Engineer: The target is the ribonuclease P protein component from Armatimonadota.

Target sequence: MKTGLTRARFEEVFSTGKRVQAKFCRLMALPGEGRVGFAVSRKVGSIARRNRVRRRLAAAVRECAEPPDRELDIVVGARPEAADADFFEIVADLKQALTKMRERWESE

Starting nanobody, numbered sequentially along the chain: QVQLVESGGGLVQPGRSLRLSCAASGYTLSKYRTAWYRQAPGKQRELVASIFRNGIKIYADSVKGRFTISRDNGKNTVYLQMNSLKPEDTAVYYCNVGFRKYWGQGTQVTVSS

Backbone model:
Amino acid sequence: MKTGLTRARFEEVFSTGKRVQAKFCRLMALPGEGRVGFAVSRKVGSIARRNRVRRRLAAAVRECAEPPDRELDIVVGARPEAADADFFEIVADLKQALTKMRERWESE
Amino acid sequence: QVQLVESGGGLVQPGRSLRLSCAASGYTLSKYRTAWYRQAPGKQRELVASIFRNGIKIYADSVKGRFTISRDNGKNTVYLQMNSLKPEDTAVYYCNVGFRKYWGQGTQVTVSS
Repeated sequence: MKTGLTRARFEEVFSTGKRVQAKFCRLMALPGEGRVGFAVSRKVGSIARRNRVRRRLAAAVRECAEPPDRELDIVVGARPEAADADFFEIVADLKQALTKMRERWESE
Repeated sequence: QVQLVESGGGLVQPGRSLRLSCAASGYTLSKYRTAWYRQAPGKQRELVASIFRNGIKIYADSVKGRFTISRDNGKNTVYLQMNSLKPEDTAVYYCNVGFRKYWGQGTQVTVSS
């Protein structure tokens, strides 16, 4: 999985991408180079809490990645509920959300 | 019943071109993301190019500028135009509909002097 979106691409994916809502996260995606960005709600709390959640989401994405899926640029948004969620529950939620996202881009 | 039939493979010299075709029955290709993958001996199958329903095209870095994916909705067919072929492009090429859901049987492309 490739690293980081440019600021401009992040904003484009965030604002115009197809969306999937899930229990702990929300996804926005456009066809692209397989890059991932993160958006953590200010409702999560302090900067330190948001950075921790961001790191946990990044780890969860690495757990979910299926090679060689390099066709979508994705922004992963943390919902406030993600802040105190069990890591493997986040992974399971994210796996389901990614499957739904692929389905949306497969035929919509 | 869904069928995908690839054609257009063959043996060519480096620097030459080939055009692969994937004809579908049981699907309307324009309603789905469609792709070409390839697999060389001893290697994993890899994405070469994809075309989404809205017309967006994605290419692997190794083929950008040389290969073009396109679609003819009237013929229900997807093409891969392969220019400036290299020995590294030698592989079985597969047509795919969906995200790795439906596959053709493949067509061999061999680039050798």

Analyst: Every structure and outcome here is a computed prediction, not a measurement.

Engineer: What happens with phenylalanine in place of the binder's Tyr32, threonine in place of Ile58 and valine in place of Arg100?

Analyst: Predicted binding is weaker, so the start remains the working design. Phe32 and Thr58 keep their predecessors' contacts, but CDR3 loses Arg100's salt bridge to the target's Glu66 and Phe99's packing against the target's Trp105. No single substitution can be blamed.

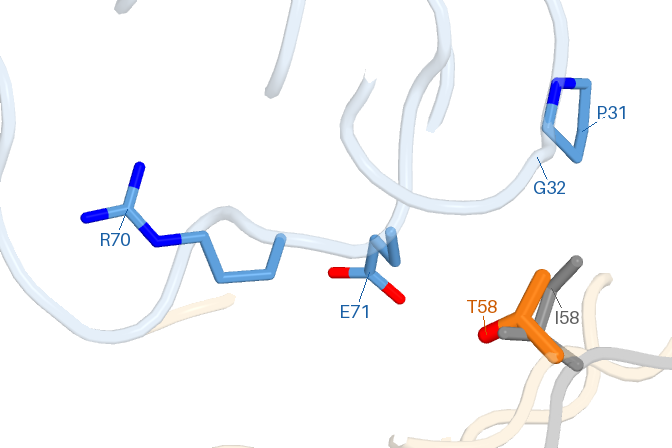
Threonine (orange) in place of Ile58 (gray), with target residues in blue, including Pro31 and Gly32. The close-ups each come from a single predicted structure, whose polar contacts are dashed; the discussion ignores those that don't recur across predictions.

Engineer: And aspartate in place of Asn54, in CDR2?

Analyst: Predicted affinity is essentially unchanged, and we keep the asparagine. It only grazes the target's Trp105, and aspartate makes no lasting contact, so little seems at stake.

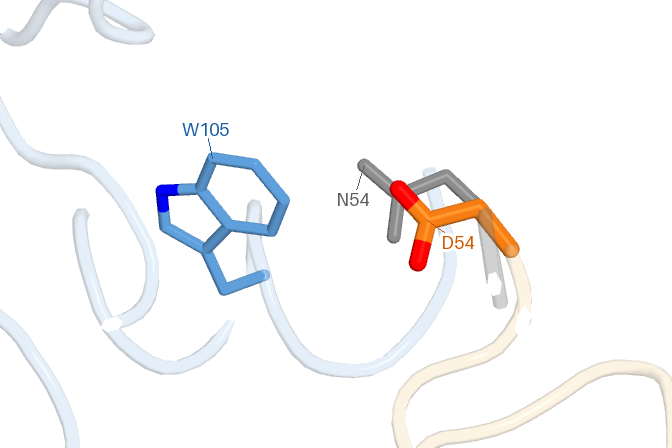
Aspartate in place of Asn54, near the target's Trp105.

Engineer: What about arginine in place of Ser50, leucine in place of Phe52 and serine in place of Arg100?

Analyst: Predicted binding is much weaker, with no reliable docked arrangement. In the working design, Ser50 hydrogen-bonds to the target's Glu71, while Phe52 rests against its Pro31, Glu71, Leu72 and Trp105. Disturbing either could be costly, but this candidate cannot separate the three effects.

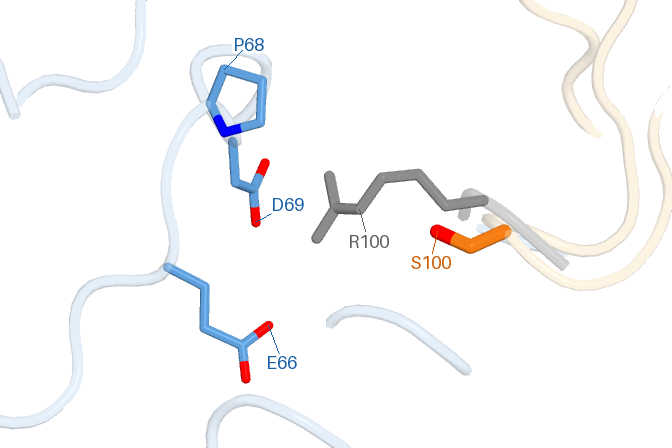
Serine in place of Arg100, overlaid on the earlier pose near the target's Glu66, Pro68 and Asp69.

Engineer: Suppose CDR3 has arginine in place of Phe99.

Analyst: Predicted affinity holds level, so Phe99 stays. Arginine still packs against the target's Arg102 and Glu106, but loses Trp105 and brings two positive charges together. A new salt bridge from the binder's Arg33 to Glu106 may compensate.

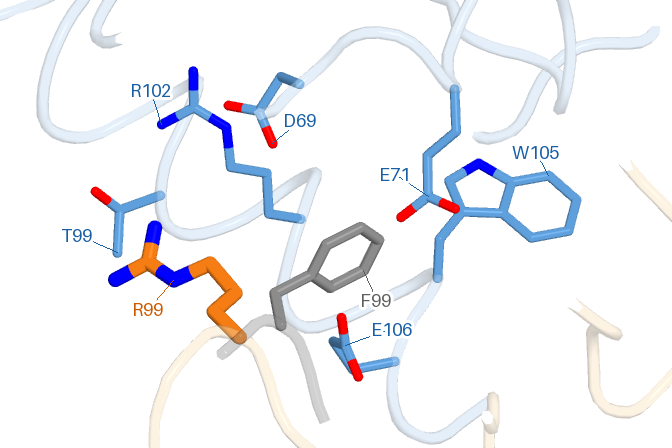
Arginine in place of Phe99, beside the target's Arg102, Trp105 and Glu106.

Engineer: How about lysine in place of Arg53, tyrosine in place of Gly98 and glycine in place of Arg100?

Analyst: Predicted binding is about the same, and none is carried forward. Lys53 preserves the hydrogen bond to the backbone of the target's Ser107. Tyr98 packs against the target's Glu106 and adds a backbone hydrogen bond to it. Gly100 gives up the Glu66 salt bridge, which is apparently dispensable in this combination.

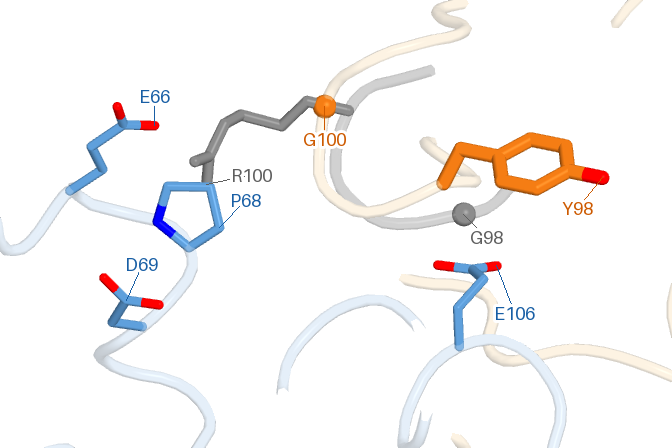
Glycine in place of Arg100 and tyrosine in place of Gly98, with the target's Glu66, Asp69 and Glu106.

Engineer: Take isoleucine in place of Arg53, tyrosine in place of Asn54 and leucine in place of Phe99.

Analyst: Predicted affinity decreases sharply, and the model cannot place the binder with confidence. Arg53's hydrogen-bonding group and Phe99's ring both go, while position 54 gains bulk near the target's Trp105. Which matters most is unresolved, and we keep the starting design.

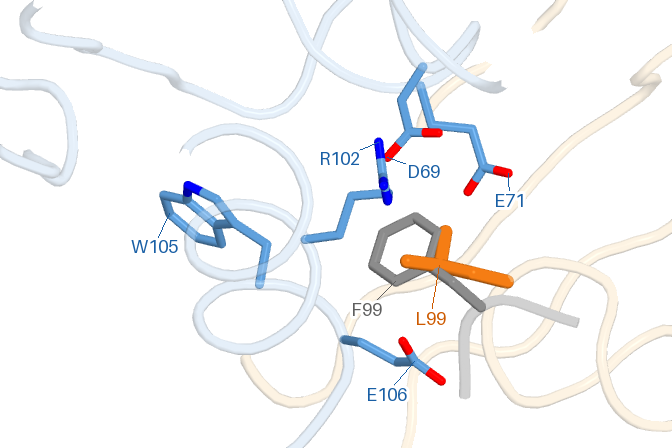
Leucine in place of Phe99, with the target's Arg102, Trp105 and Glu106.

Engineer: What does threonine in place of Ile56 do?

Analyst: Predicted binding is stronger, and this becomes the working design. Both side chains at this CDR2 position touch the target's Pro31, and the binder's Phe99 now also reaches the target's Pro68. Threonine keeps the branched shape with less hydrophobic surface, which may suit this spot, though the contacts explain little.

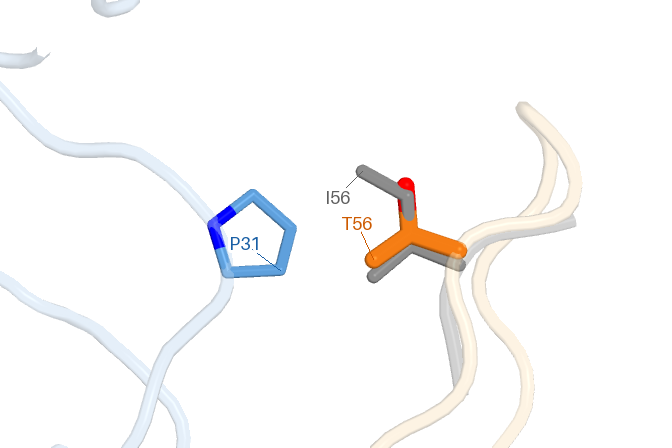
Threonine in place of Ile56, against the target's Pro31.

Engineer: On that background, what about asparagine in place of Ser50?

Analyst: Predicted affinity decreases greatly, so serine stays. Asparagine retains the hydrogen bond to the target's Glu71 and adds packing, so the contacts do not account for the drop. Perhaps the site has room only for a small side chain.

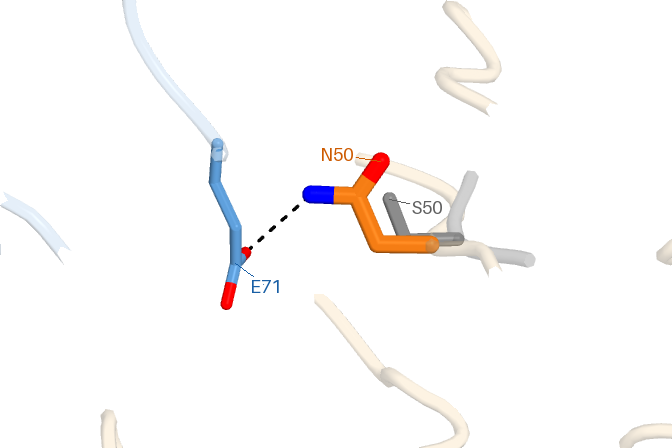
Asparagine in place of Ser50, beside the target's Glu71.

Engineer: And alanine in place of Arg53?

Analyst: Predicted affinity increases, and Ala53 joins Thr56 in the working design. The hydrogen bond to the target's Ser107 gives way to packing against its terminal Glu108. The binder's Lys31 now pairs backbone to backbone with Glu108, and its Tyr37 hydrogen-bonds to the target's Asp69, although contacts with Pro68 are lost. The shorter side chain plausibly lets the target's tail settle against CDR1.

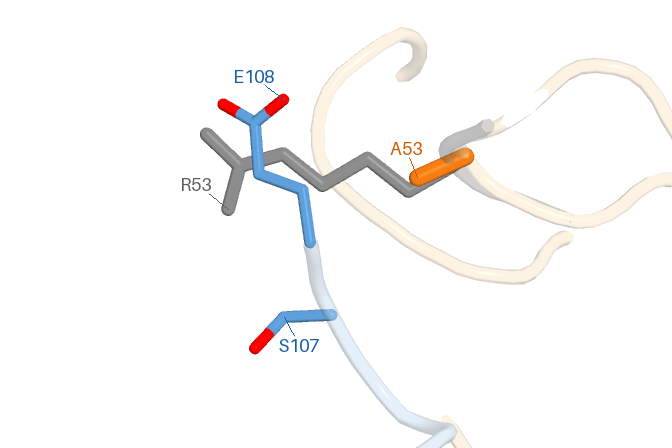
Alanine in place of Arg53, with the target's Ser107 and Glu108.

Engineer: What follows from glycine in place of Tyr32, glutamate in place of Ile58 and glutamate in place of Gly98?

Analyst: Predicted binding is far weaker, without a trustworthy pose, so all three are dropped. Glycine removes the ring that lies against the target's Ser107. The glutamates replace residues touching the target's Pro31, Gly32 and Glu106, adding negative charge to face an already acidic surface. Lost packing and repulsion are both possible causes.

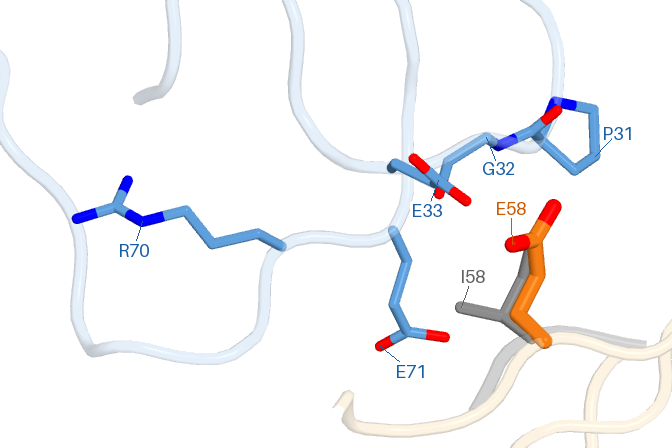
Glutamate in place of Ile58, overlaid on the earlier pose near the target's Pro31, Gly32, Glu33 and Glu71.

Engineer: Does glutamine in place of Asn54 matter?

Analyst: Predicted affinity hardly moves, and Asn54 remains. The longer side chain packs against the target's Trp105, but the binder's Tyr37 and Leu47 stop packing against the target's Asp69. These changes may cancel.

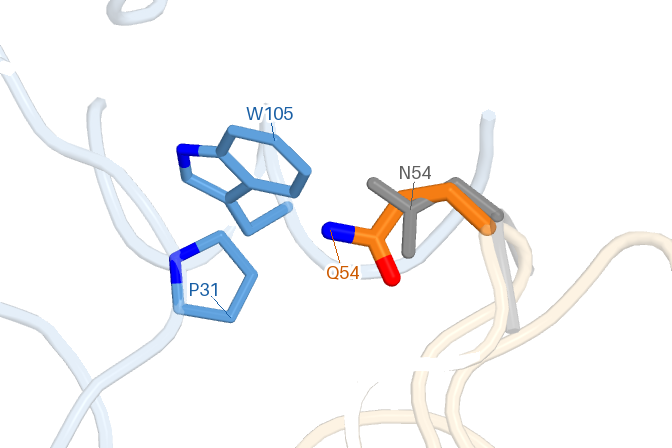
Glutamine in place of Asn54, with the target's Pro31 and Trp105.

Engineer: How does isoleucine in place of Phe52 fare?

Analyst: Predicted binding is much weaker. Isoleucine touches the target's Pro31, Glu71 and Trp105 but misses Leu72, and the binder's Arg100 loses the salt bridge it now has with the target's Asp69. A branched chain probably cannot fill the space as a flat ring does.

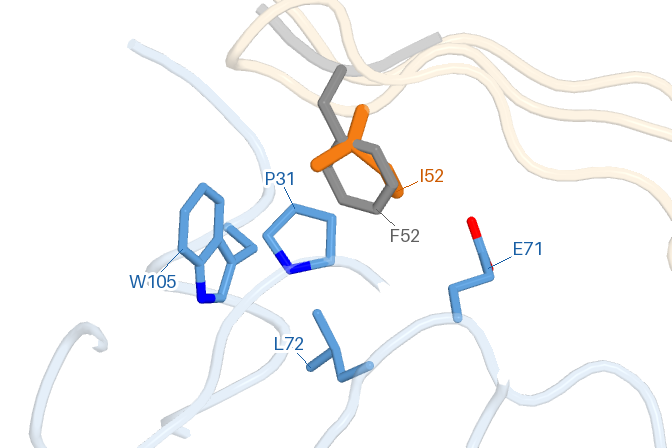
Isoleucine in place of Phe52, among the target's Pro31, Glu71, Leu72 and Trp105.

Engineer: And methionine in place of Phe52?

Analyst: Predicted affinity again decreases steeply. Of phenylalanine's four partners on the target, only Pro31 remains. Methionine is hydrophobic and flexible, so its result suggests that shape matters here as well as greasiness.

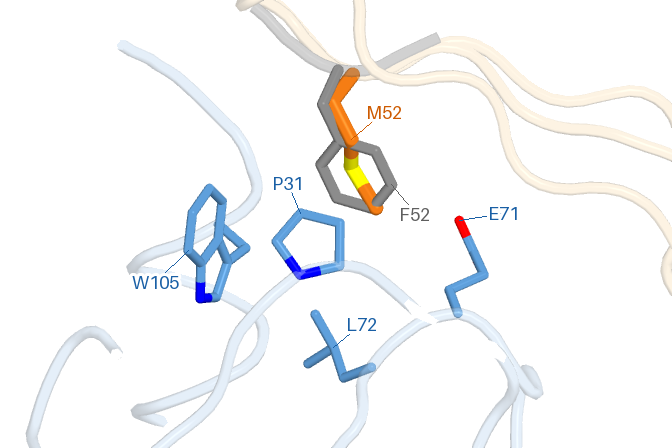
Methionine in place of Phe52, with the target's Pro31, Glu71, Leu72 and Trp105.

Engineer: Consider threonine in place of Phe52, lysine in place of Gly98 and threonine in place of Arg100.

Analyst: Predicted binding is far weaker, and no dependable complex emerges. Losing the ring could suffice, given the single substitutions at 52. However, Arg100's contacts with the target's Pro67 and Asp69 are also at stake, and position 98 grows beside its Glu106. The working design stands.

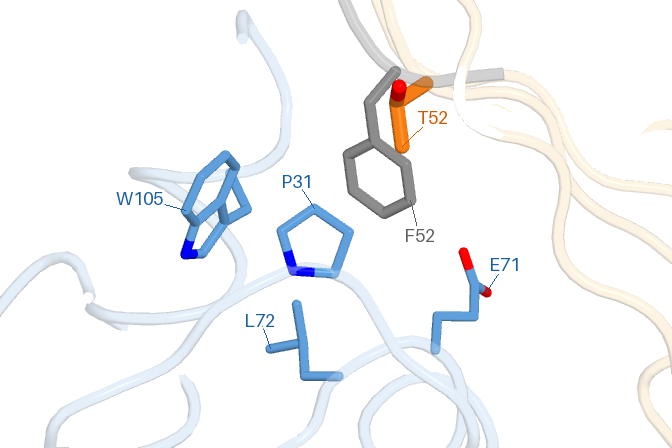
Threonine in place of Phe52, with the target's Pro31, Glu71, Leu72 and Trp105.

Engineer: In CDR1, what about leucine in place of Arg33?

Analyst: Predicted affinity decreases drastically, leaving the pose uncertain. Arg33 ties two parts of the target together, with a salt bridge to Glu71 and a backbone-to-backbone hydrogen bond to Glu106. Leucine has no charge to offer Glu71.

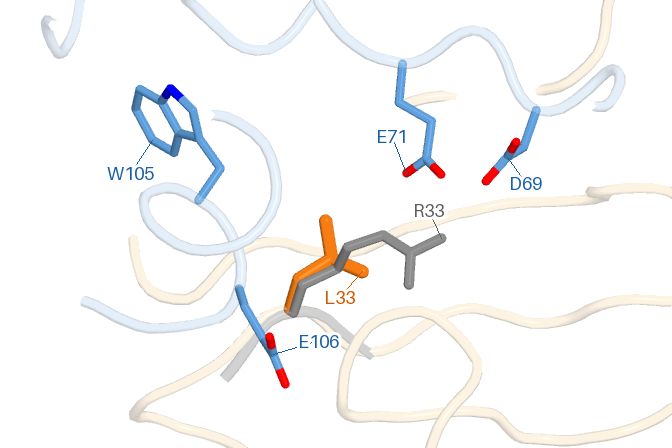
Leucine in place of Arg33, with the target's Glu71, Trp105 and Glu106.

Engineer: And threonine in place of Arg33?

Analyst: Here too predicted binding is much weaker, with no convincing placement. Threonine is polar but short and neutral. Both results suggest that arginine's reach and charge are needed, so it stays.

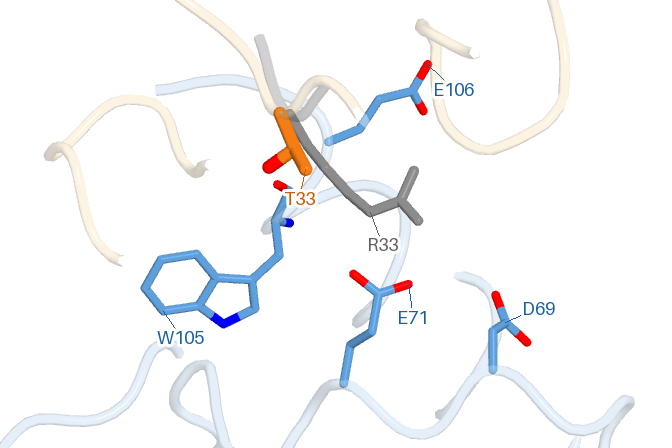
Threonine in place of Arg33, near the target's Glu71 and Glu106.

Engineer: What happens with histidine in place of Ser50?

Analyst: Predicted affinity decreases heavily, and the binder finds no well-supported position. Histidine can donate a hydrogen bond, but its ring may crowd the target's Glu71. Every larger residue tried at 50 fits that reading, and serine is retained.

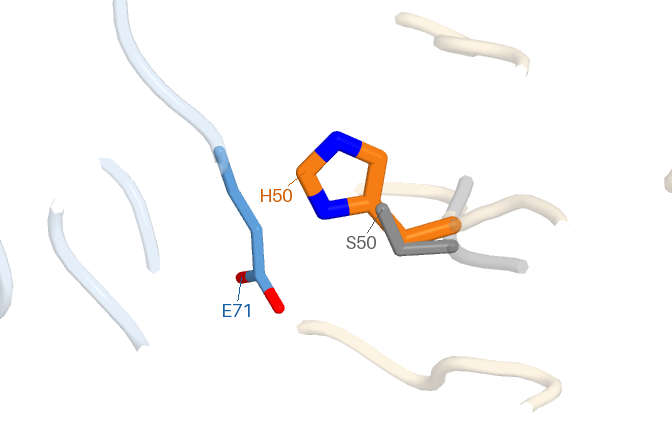
Histidine in place of Ser50, next to the target's Glu71.

Engineer: How about tyrosine in place of Arg100?

Analyst: Predicted binding is comparable, so Arg100 stays. Tyrosine trades the salt bridge with the target's Asp69 for a hydrogen bond and packing against the same residue, and no longer touches Pro67. Positive charge seems optional here.

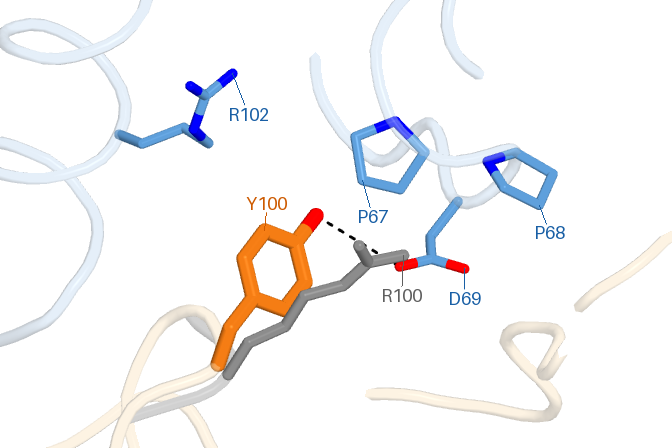
Tyrosine in place of Arg100, with the target's Pro67, Pro68, Asp69 and Arg102.

Engineer: What about arginine in place of Lys31, leucine in place of Ile58 and glutamine in place of Lys101?

Analyst: Predicted affinity increases, and all three enter the working design. Arg31 keeps the backbone pairing with the target's Glu108. Leu58 adds the target's Glu71 to its Pro31 and Gly32 contacts, while Gln101 gives up a marginal touch on Glu106. The binder's Phe99 regains the target's Pro68 and its Arg100 forms a salt bridge with Glu106, although Tyr37 and Leu47 release Asp69. The gain belongs to the combination.

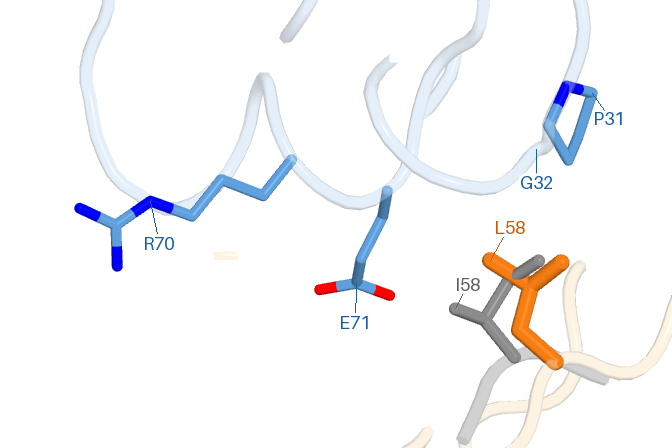
Leucine in place of Ile58, with the target's Pro31, Gly32 and Glu71.

Engineer: Which design is best overall?

Analyst: That candidate, carrying Arg31, Ala53, Thr56, Leu58 and Gln101. Its predicted binding is much stronger than the start's, and its interface is modelled confidently.

Final sequence: QVQLVESGGGLVQPGRSLRLSCAASGYTLSRYRTAWYRQAPGKQRELVASIFANGTKLYADSVKGRFTISRDNGKNTVYLQMNSLKPEDTAVYYCNVGFRQYWGQGTQVTVSS

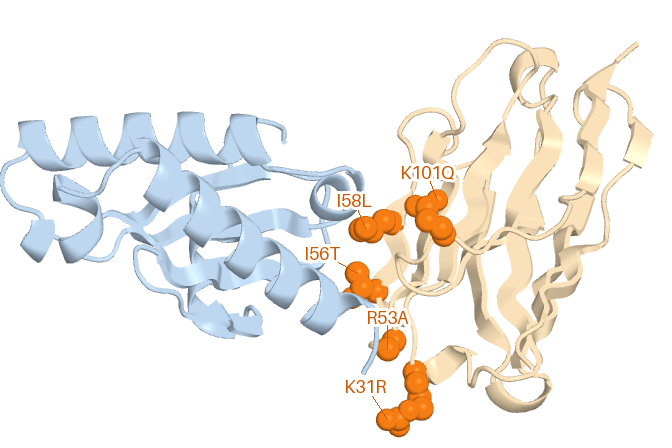
The final complex, with the target pale blue, the binder pale orange and side chains that differ from the start as orange spheres.

Engineer: What does this target want from a binder?

Analyst: The predictions favor three anchors on the binder: a long, positive Arg33 and a small, hydrogen-bonding Ser50 for the target's Glu71, and an aromatic Phe52 against its Pro31 and Trp105. Around them, they favor a small residue at 53 beside the target's tail, threonine at 56 and, less certainly, a hydrophobic residue at 58. Positions 54, 99 and 100 accept some substitutions without gain. They disfavor neutralizing 33, enlarging 50 or removing the ring at 52, and more tentatively, adding acidic residues opposite this glutamate-rich surface.